Fitting a nanobody to an acidic patch on a repeat protein

A leucine flanked by acidic side chains marks this binding site, a helical surface on a tetratricopeptide repeat protein from Bacillales. The binder is a nanobody. All structures and outcomes here are computed predictions, and it would take experiments to confirm them.

The target, possibly one domain of a larger protein: MSVDQNLLGKVLEKEGKIDEAILLYEENVEKGFDGSFPYDRLSIIYRKQGKFADEIRILEKAISVFEKVNKQRPDRDPKLHQYKKRLEKAKKLME

The starting nanobody: DVQLQASGGGSVQAGGSLRLSCVASQNINTILYMGWYRQVPGSQRERVALIGKSASVYAGSVEGRFTISRDNAKNSIYLQMNNLKPEDSAVYYCRARKGRSYWGQGTQVTVSS

Numbering runs sequentially along each chain, without an antibody scheme. The target's leucine is L23, and its acidic neighbors are D19, E20, E26, E27 and E30. The nanobody meets them with its three binding loops: L32 and Y33 in CDR1, S54, A55 and V57 in CDR2, and R95, R97 and S101 in CDR3. Its framework adds Y37 and R47. Every change is made to the nanobody, and each mutant is built on and compared with the best design so far.

The first mutant combines L32A, Y33H and S56F, and ranks far lower than the start. Originally, L32 rests against target E26, Y33 covers L23, E26 and E27 while hydrogen bonding to E30, and S56 in CDR2 grazes E20 and L23. The mutant cannot be placed reliably on the target. Shrinking both CDR1 side chains may remove useful surface, though the bulky F56 could also interfere.

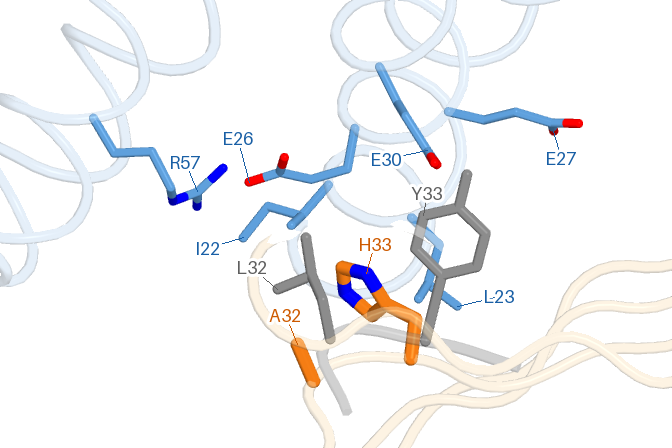
Y33H and L32A, with old side chains in gray, new ones in orange, and target residues including L23, E26, E27 and E30 in blue. These views use one predicted model apiece and draw its polar contacts as dashes; some don't hold up in repeat predictions, and the text doesn't count them.

L32G with L50Y is strongly disfavored by the calculation. Glycine removes the side chain that meets target E26, while tyrosine puts a large ring where CDR2's L50 lightly brushes L23 and E27. No dependable complex emerges, so a looser loop and crowding are only possible explanations.

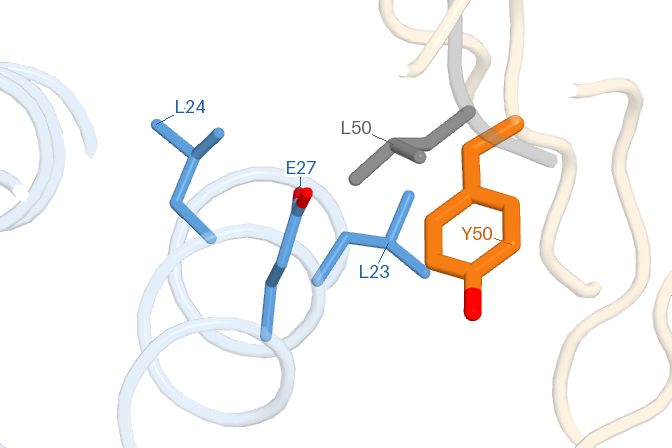
L50Y beside target L23, L24 and E27.

Y33F alone ranks lower. Phenylalanine keeps the ring but lacks the hydroxyl that hydrogen bonds to target E30. The mutant's position on the target is uncertain, but the result suggests that this bond helps in the starting design.

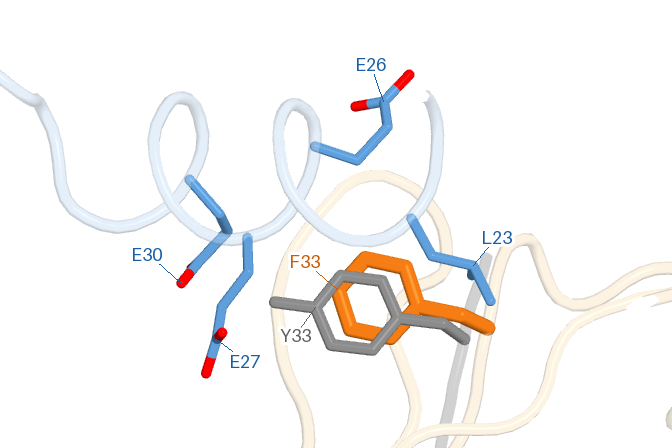
Y33F with target L23, E26, E27 and E30.

Pairing L50Y with R97S sends the ranking far lower. Serine cannot reproduce R97's salt bridge to target E30, and tyrosine again adds bulk near L23 and E27. Without a trustworthy model the blame cannot be divided, although both mutants carrying L50Y fare very poorly.

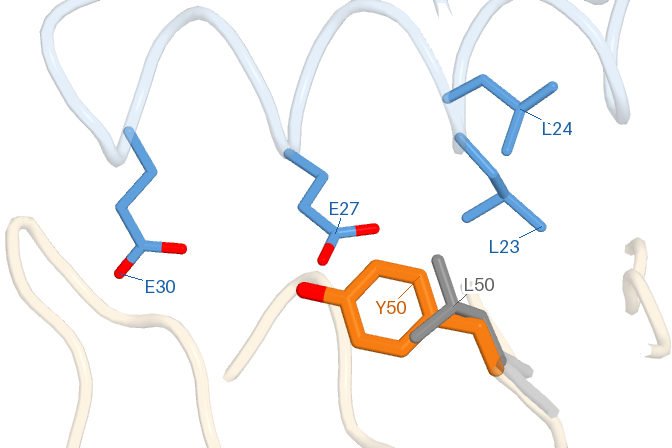
L50Y near target L23, L24, E27 and E30.

The calculation disfavors L50I with R97K. Lysine retains the positive charge that faces target E30, and isoleucine keeps a nonpolar group at the position near L23 and E27. Even so, there is no convincing placement, a hint that side-chain shape matters as well as chemical class.

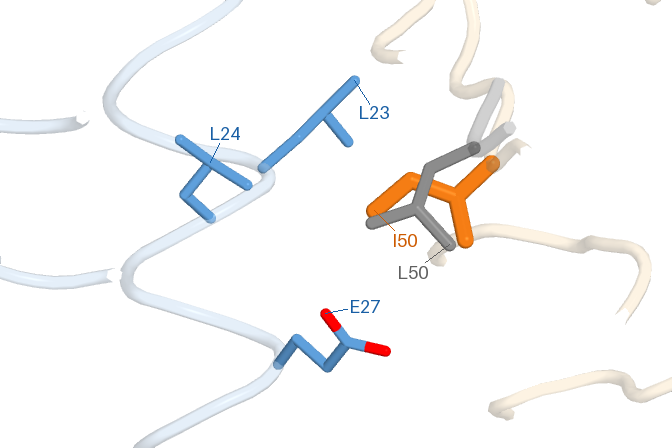
L50I alongside target L23, L24 and E27.

A mutant carrying Y33F and I51L ranks lower. It removes the hydroxyl directed at target E30 and reshapes a CDR2 residue that only skims L23. The new contacts are unresolved, and since Y33F already loses alone, this says little about I51L.

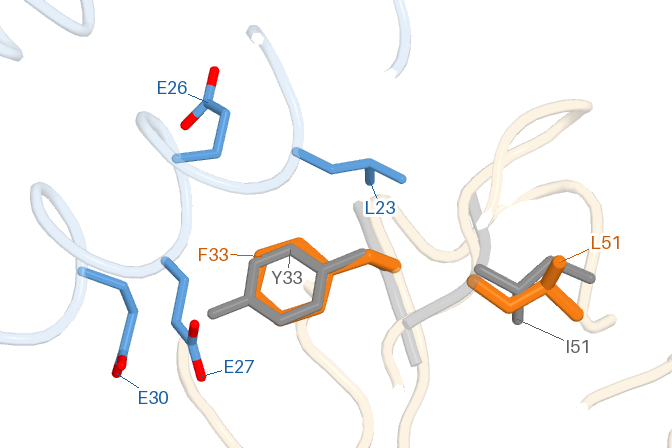
Y33F and I51L with target L23, E26, E27 and E30.

On its own, L32N is disfavored. Leucine lies against target E26, whereas the similarly sized but polar asparagine yields no reliable arrangement. Glutamate has a hydrocarbon stem beneath its charged tip, which may explain why a nonpolar neighbor suits it.

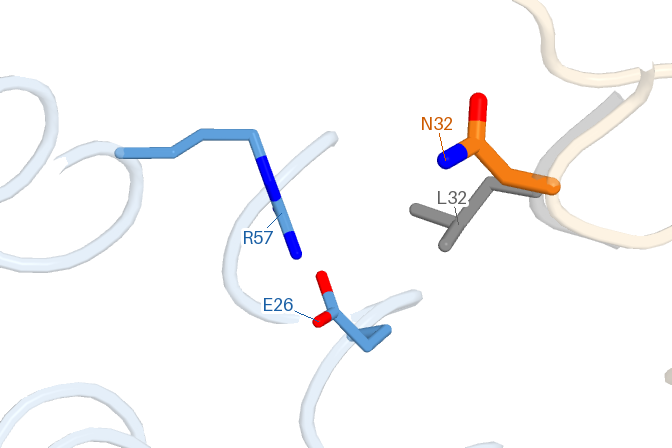
L32N beside target E26 and R57.

R97N ranks higher and becomes the best design so far. Arginine presses against target E30 and forms a salt bridge, while asparagine makes only glancing contact. Those contacts do not explain the gain. With the nanobody's R95 already paired with E30, a compact polar residue may simply be easier to accommodate than another long, charged one.

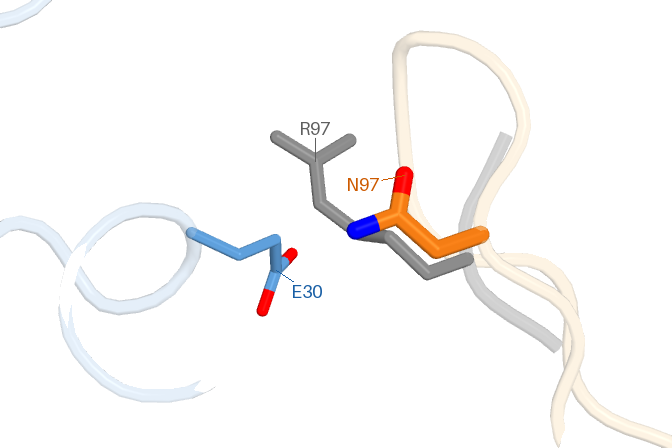
R97N next to target E30.

From this new base, Y33F with N97L ranks lower. Y33 now rests on target L23 and E26, and phenylalanine extends that contact to E27. Leucine sits more snugly against E30 than asparagine does, but the nanobody's R47 loses a hydrogen bond to target Q5. That loss, or covering a charged group with leucine, could outweigh the added contact.

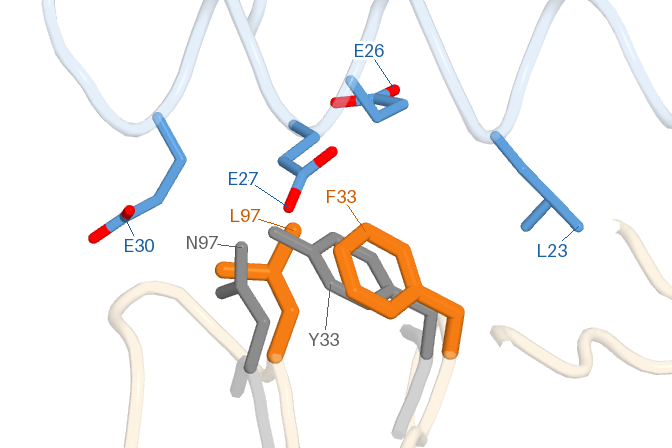
Y33F and N97L with target L23, E26, E27 and E30.

Together, T30S, Y33F and S56T are heavily disfavored. Beforehand, CDR1's T30 has no lasting target contact, Y33 meets L23 and E26, and S56 just brushes E20 and L23. The mutant has no credible placement, leaving it unclear why such small changes cost so much.

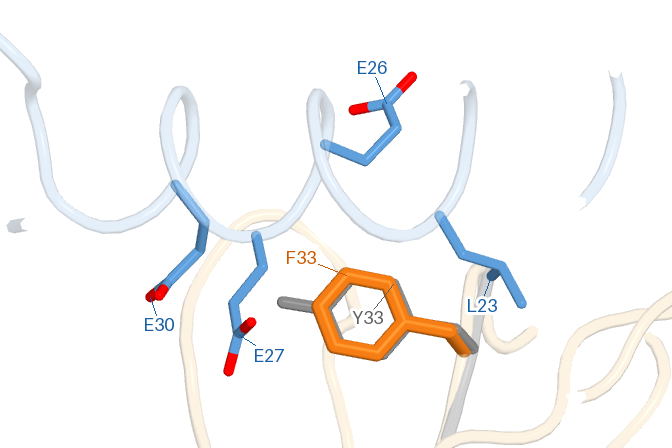
Y33F among target L23, E26, E27 and E30.

The calculation favors I31F, L32I and S54D, and all three are carried forward. Isoleucine keeps leucine's contact with target E26 and also reaches target R57. Position 31 has no consistent target contact before or after. At 54, a hydrogen bond to target D19 gives way to close contact between negative charges, normally a liability. The broader contact at 32 is a plausible source of the gain, but no change is tested separately.

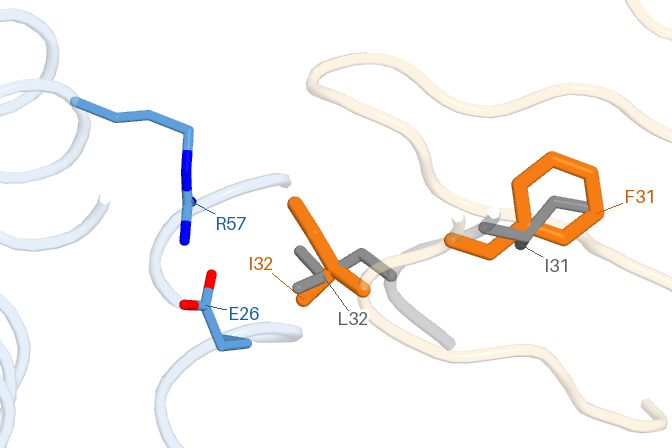
L32I and I31F with target E26 and R57.

A55K ranks lower. Alanine nestles against target D19 and E20, and lysine touches the same residues without forming a salt bridge. A positive charge looks attractive beside these acids, but confining a long, flexible side chain without pairing its charge probably costs more than it returns.

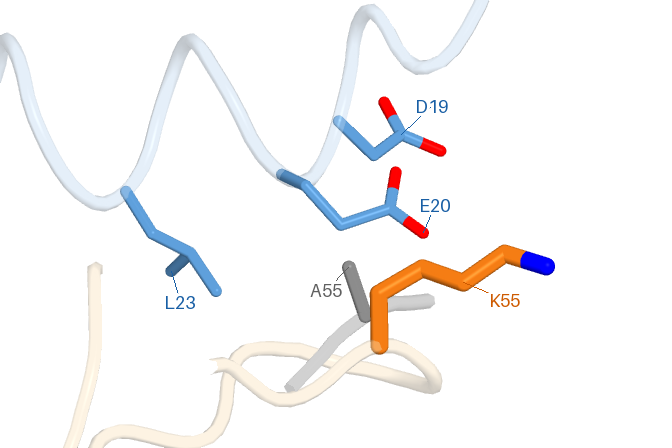
A55K beside target D19, E20 and L23.

Y33F with L50M ranks higher, and both join the best design so far. The partners stay the same: target E26 and E27 for position 33, and L23 and E27 for position 50. Flexible methionine may fit this surface more comfortably. Tyrosine also has no hydrogen bond to E30 to give up here, although that was equally true in two losing mutants. The value of Y33F appears to depend on its neighbors, and the credit belongs to the pair.

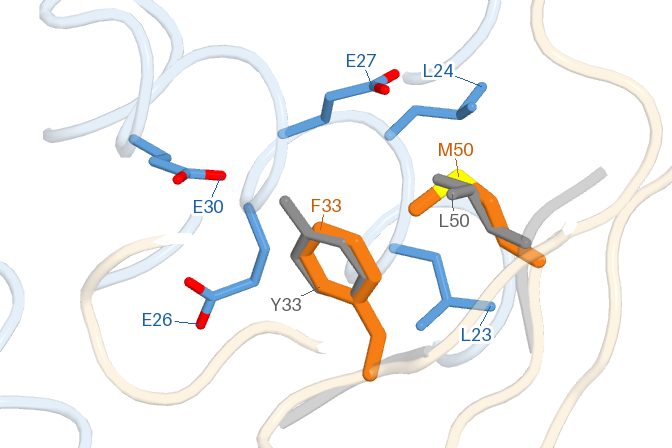
Y33F and L50M with target L23, L24, E26, E27 and E30.

Combining F33L, V57A and R100V gives a far lower ranking. It replaces the ring lying on target E26 and E27, trims the valine against E20 and L23, and removes a CDR3 charge at the fringe of E30. The complex is too uncertain to interpret, but thinning the nonpolar surface in two loops is a likely contributor.

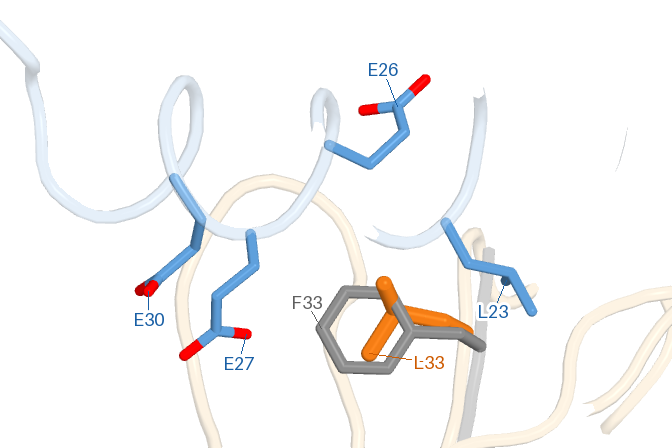
F33L near target L23, E26, E27 and E30.

I32N by itself is strongly disfavored. Isoleucine fits against target E26 and R57, whereas asparagine only grazes them, along with L23 and the target's own D54. Asparagine has now lost as a single change in two backgrounds, good evidence that the calculation prefers a nonpolar side chain here.

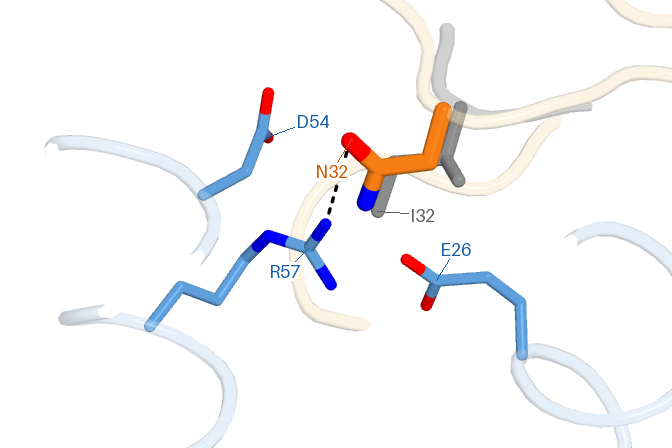
I32N with the target's E26, D54 and R57.

I32V with R100T leaves the ranking essentially level, and neither is kept. Valine still meets target E26 but falls short of target R57, while threonine, like arginine, scarcely reaches E30. A smaller branched residue seems acceptable at 32, so the R57 contact may be dispensable.

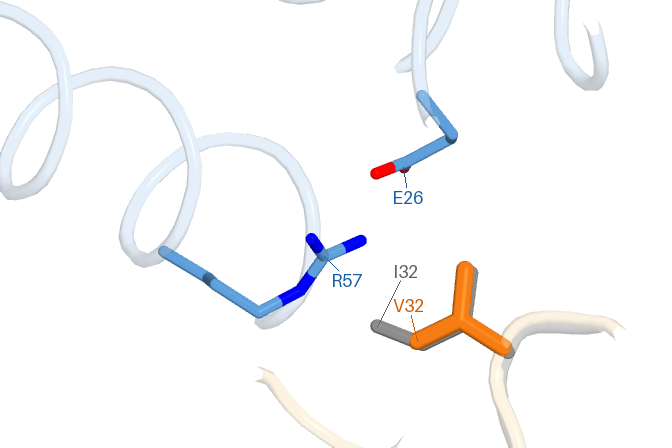
I32V beside target E26 and R57.

The mutant with D54L, S56E and S101R ranks far lower. Leucine stays against target D19 and removes the repulsion there. However, E56 brings a negative charge to the edge of target E20, and R101 merely leans on E30, where serine hydrogen bonds through both backbone and side chain. Losing those bonds is a reasonable suspect, though the other changes may contribute.

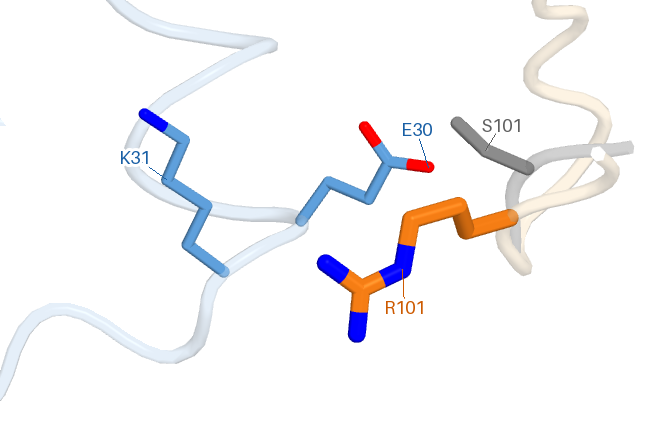
S101R near target E30 and K31.

I32M plus S56R is disfavored by the calculation. Methionine retains target E26 but loses target R57, and position 56 remains marginal to E20 and L23. Elsewhere, the nanobody's V57 gains contact with target L24 and its D54 escapes the repulsion from D19, but F33 loses E26 and R47 loses its salt bridge to E27. The interface appears to shift, giving up more than it gains.

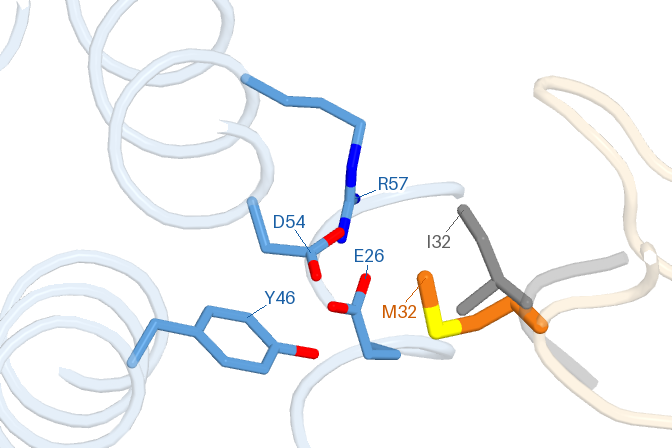
I32M with the target's E26, Y46, D54 and R57.

With M50I, D54N and S56N, the design ranks lower. Isoleucine touches target L23 but lacks methionine's contact with E27. N54 stays against D19 without the charge conflict, and N56 remains peripheral. The nanobody's I32 also loses target R57, and its V57 loses L23, suggesting a looser fit that outweighs any electrostatic relief.

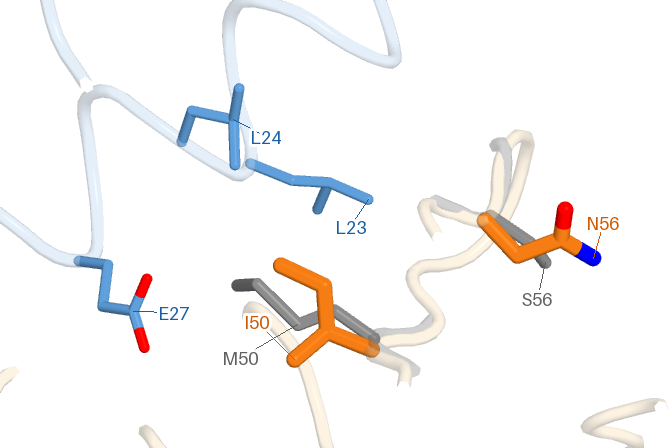
M50I and S56N with target L23, L24 and E27.

The best design overall carries I31F, L32I, Y33F, L50M, S54D and R97N. It ranks far higher than the start, and its interface is predicted with moderate confidence.

Its sequence: DVQLQASGGGSVQAGGSLRLSCVASQNINTFIFMGWYRQVPGSQRERVAMIGKDASVYAGSVEGRFTISRDNAKNSIYLQMNNLKPEDSAVYYCRANKGRSYWGQGTQVTVSS

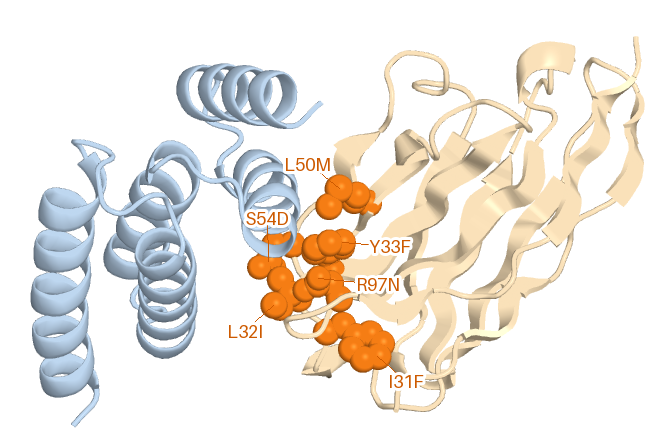
The whole final complex, with the target in pale blue, the nanobody in pale orange, and side chains that differ from the start as orange spheres.

Against this target, the predictions favor well-fitted nonpolar side chains bordered by polar anchors. Nanobody position 32 suits a branched hydrophobic residue against target E26, either isoleucine or perhaps valine. An aromatic ring at 33 covers E26 and E27, with phenylalanine favored when paired with methionine at 50, which spans L23 and E27. A small alanine at 55 fits against D19 and E20, and valine at 57 continues the surface across E20 and L23.

The polar anchors converge on target E27 and E30. The nanobody's Y37 hydrogen bonds to E27, R47 forms a salt bridge with it, and R95 pairs with both glutamates, though these positions are never varied. In the final model, the short polar N97 and S101 both hydrogen bond to E30.

The predictions argue against asparagine at 32 and lysine at 55. Less directly, because other changes accompany them, they disfavor tiny residues at 32, tyrosine or isoleucine at 50, and arginine at 101. The nanobody's D54 is tolerated beside target D19, but is never shown to help. Acidic as this site is, the calculation appears to reward close fit and well-placed hydrogen bonds more than extra positive charge.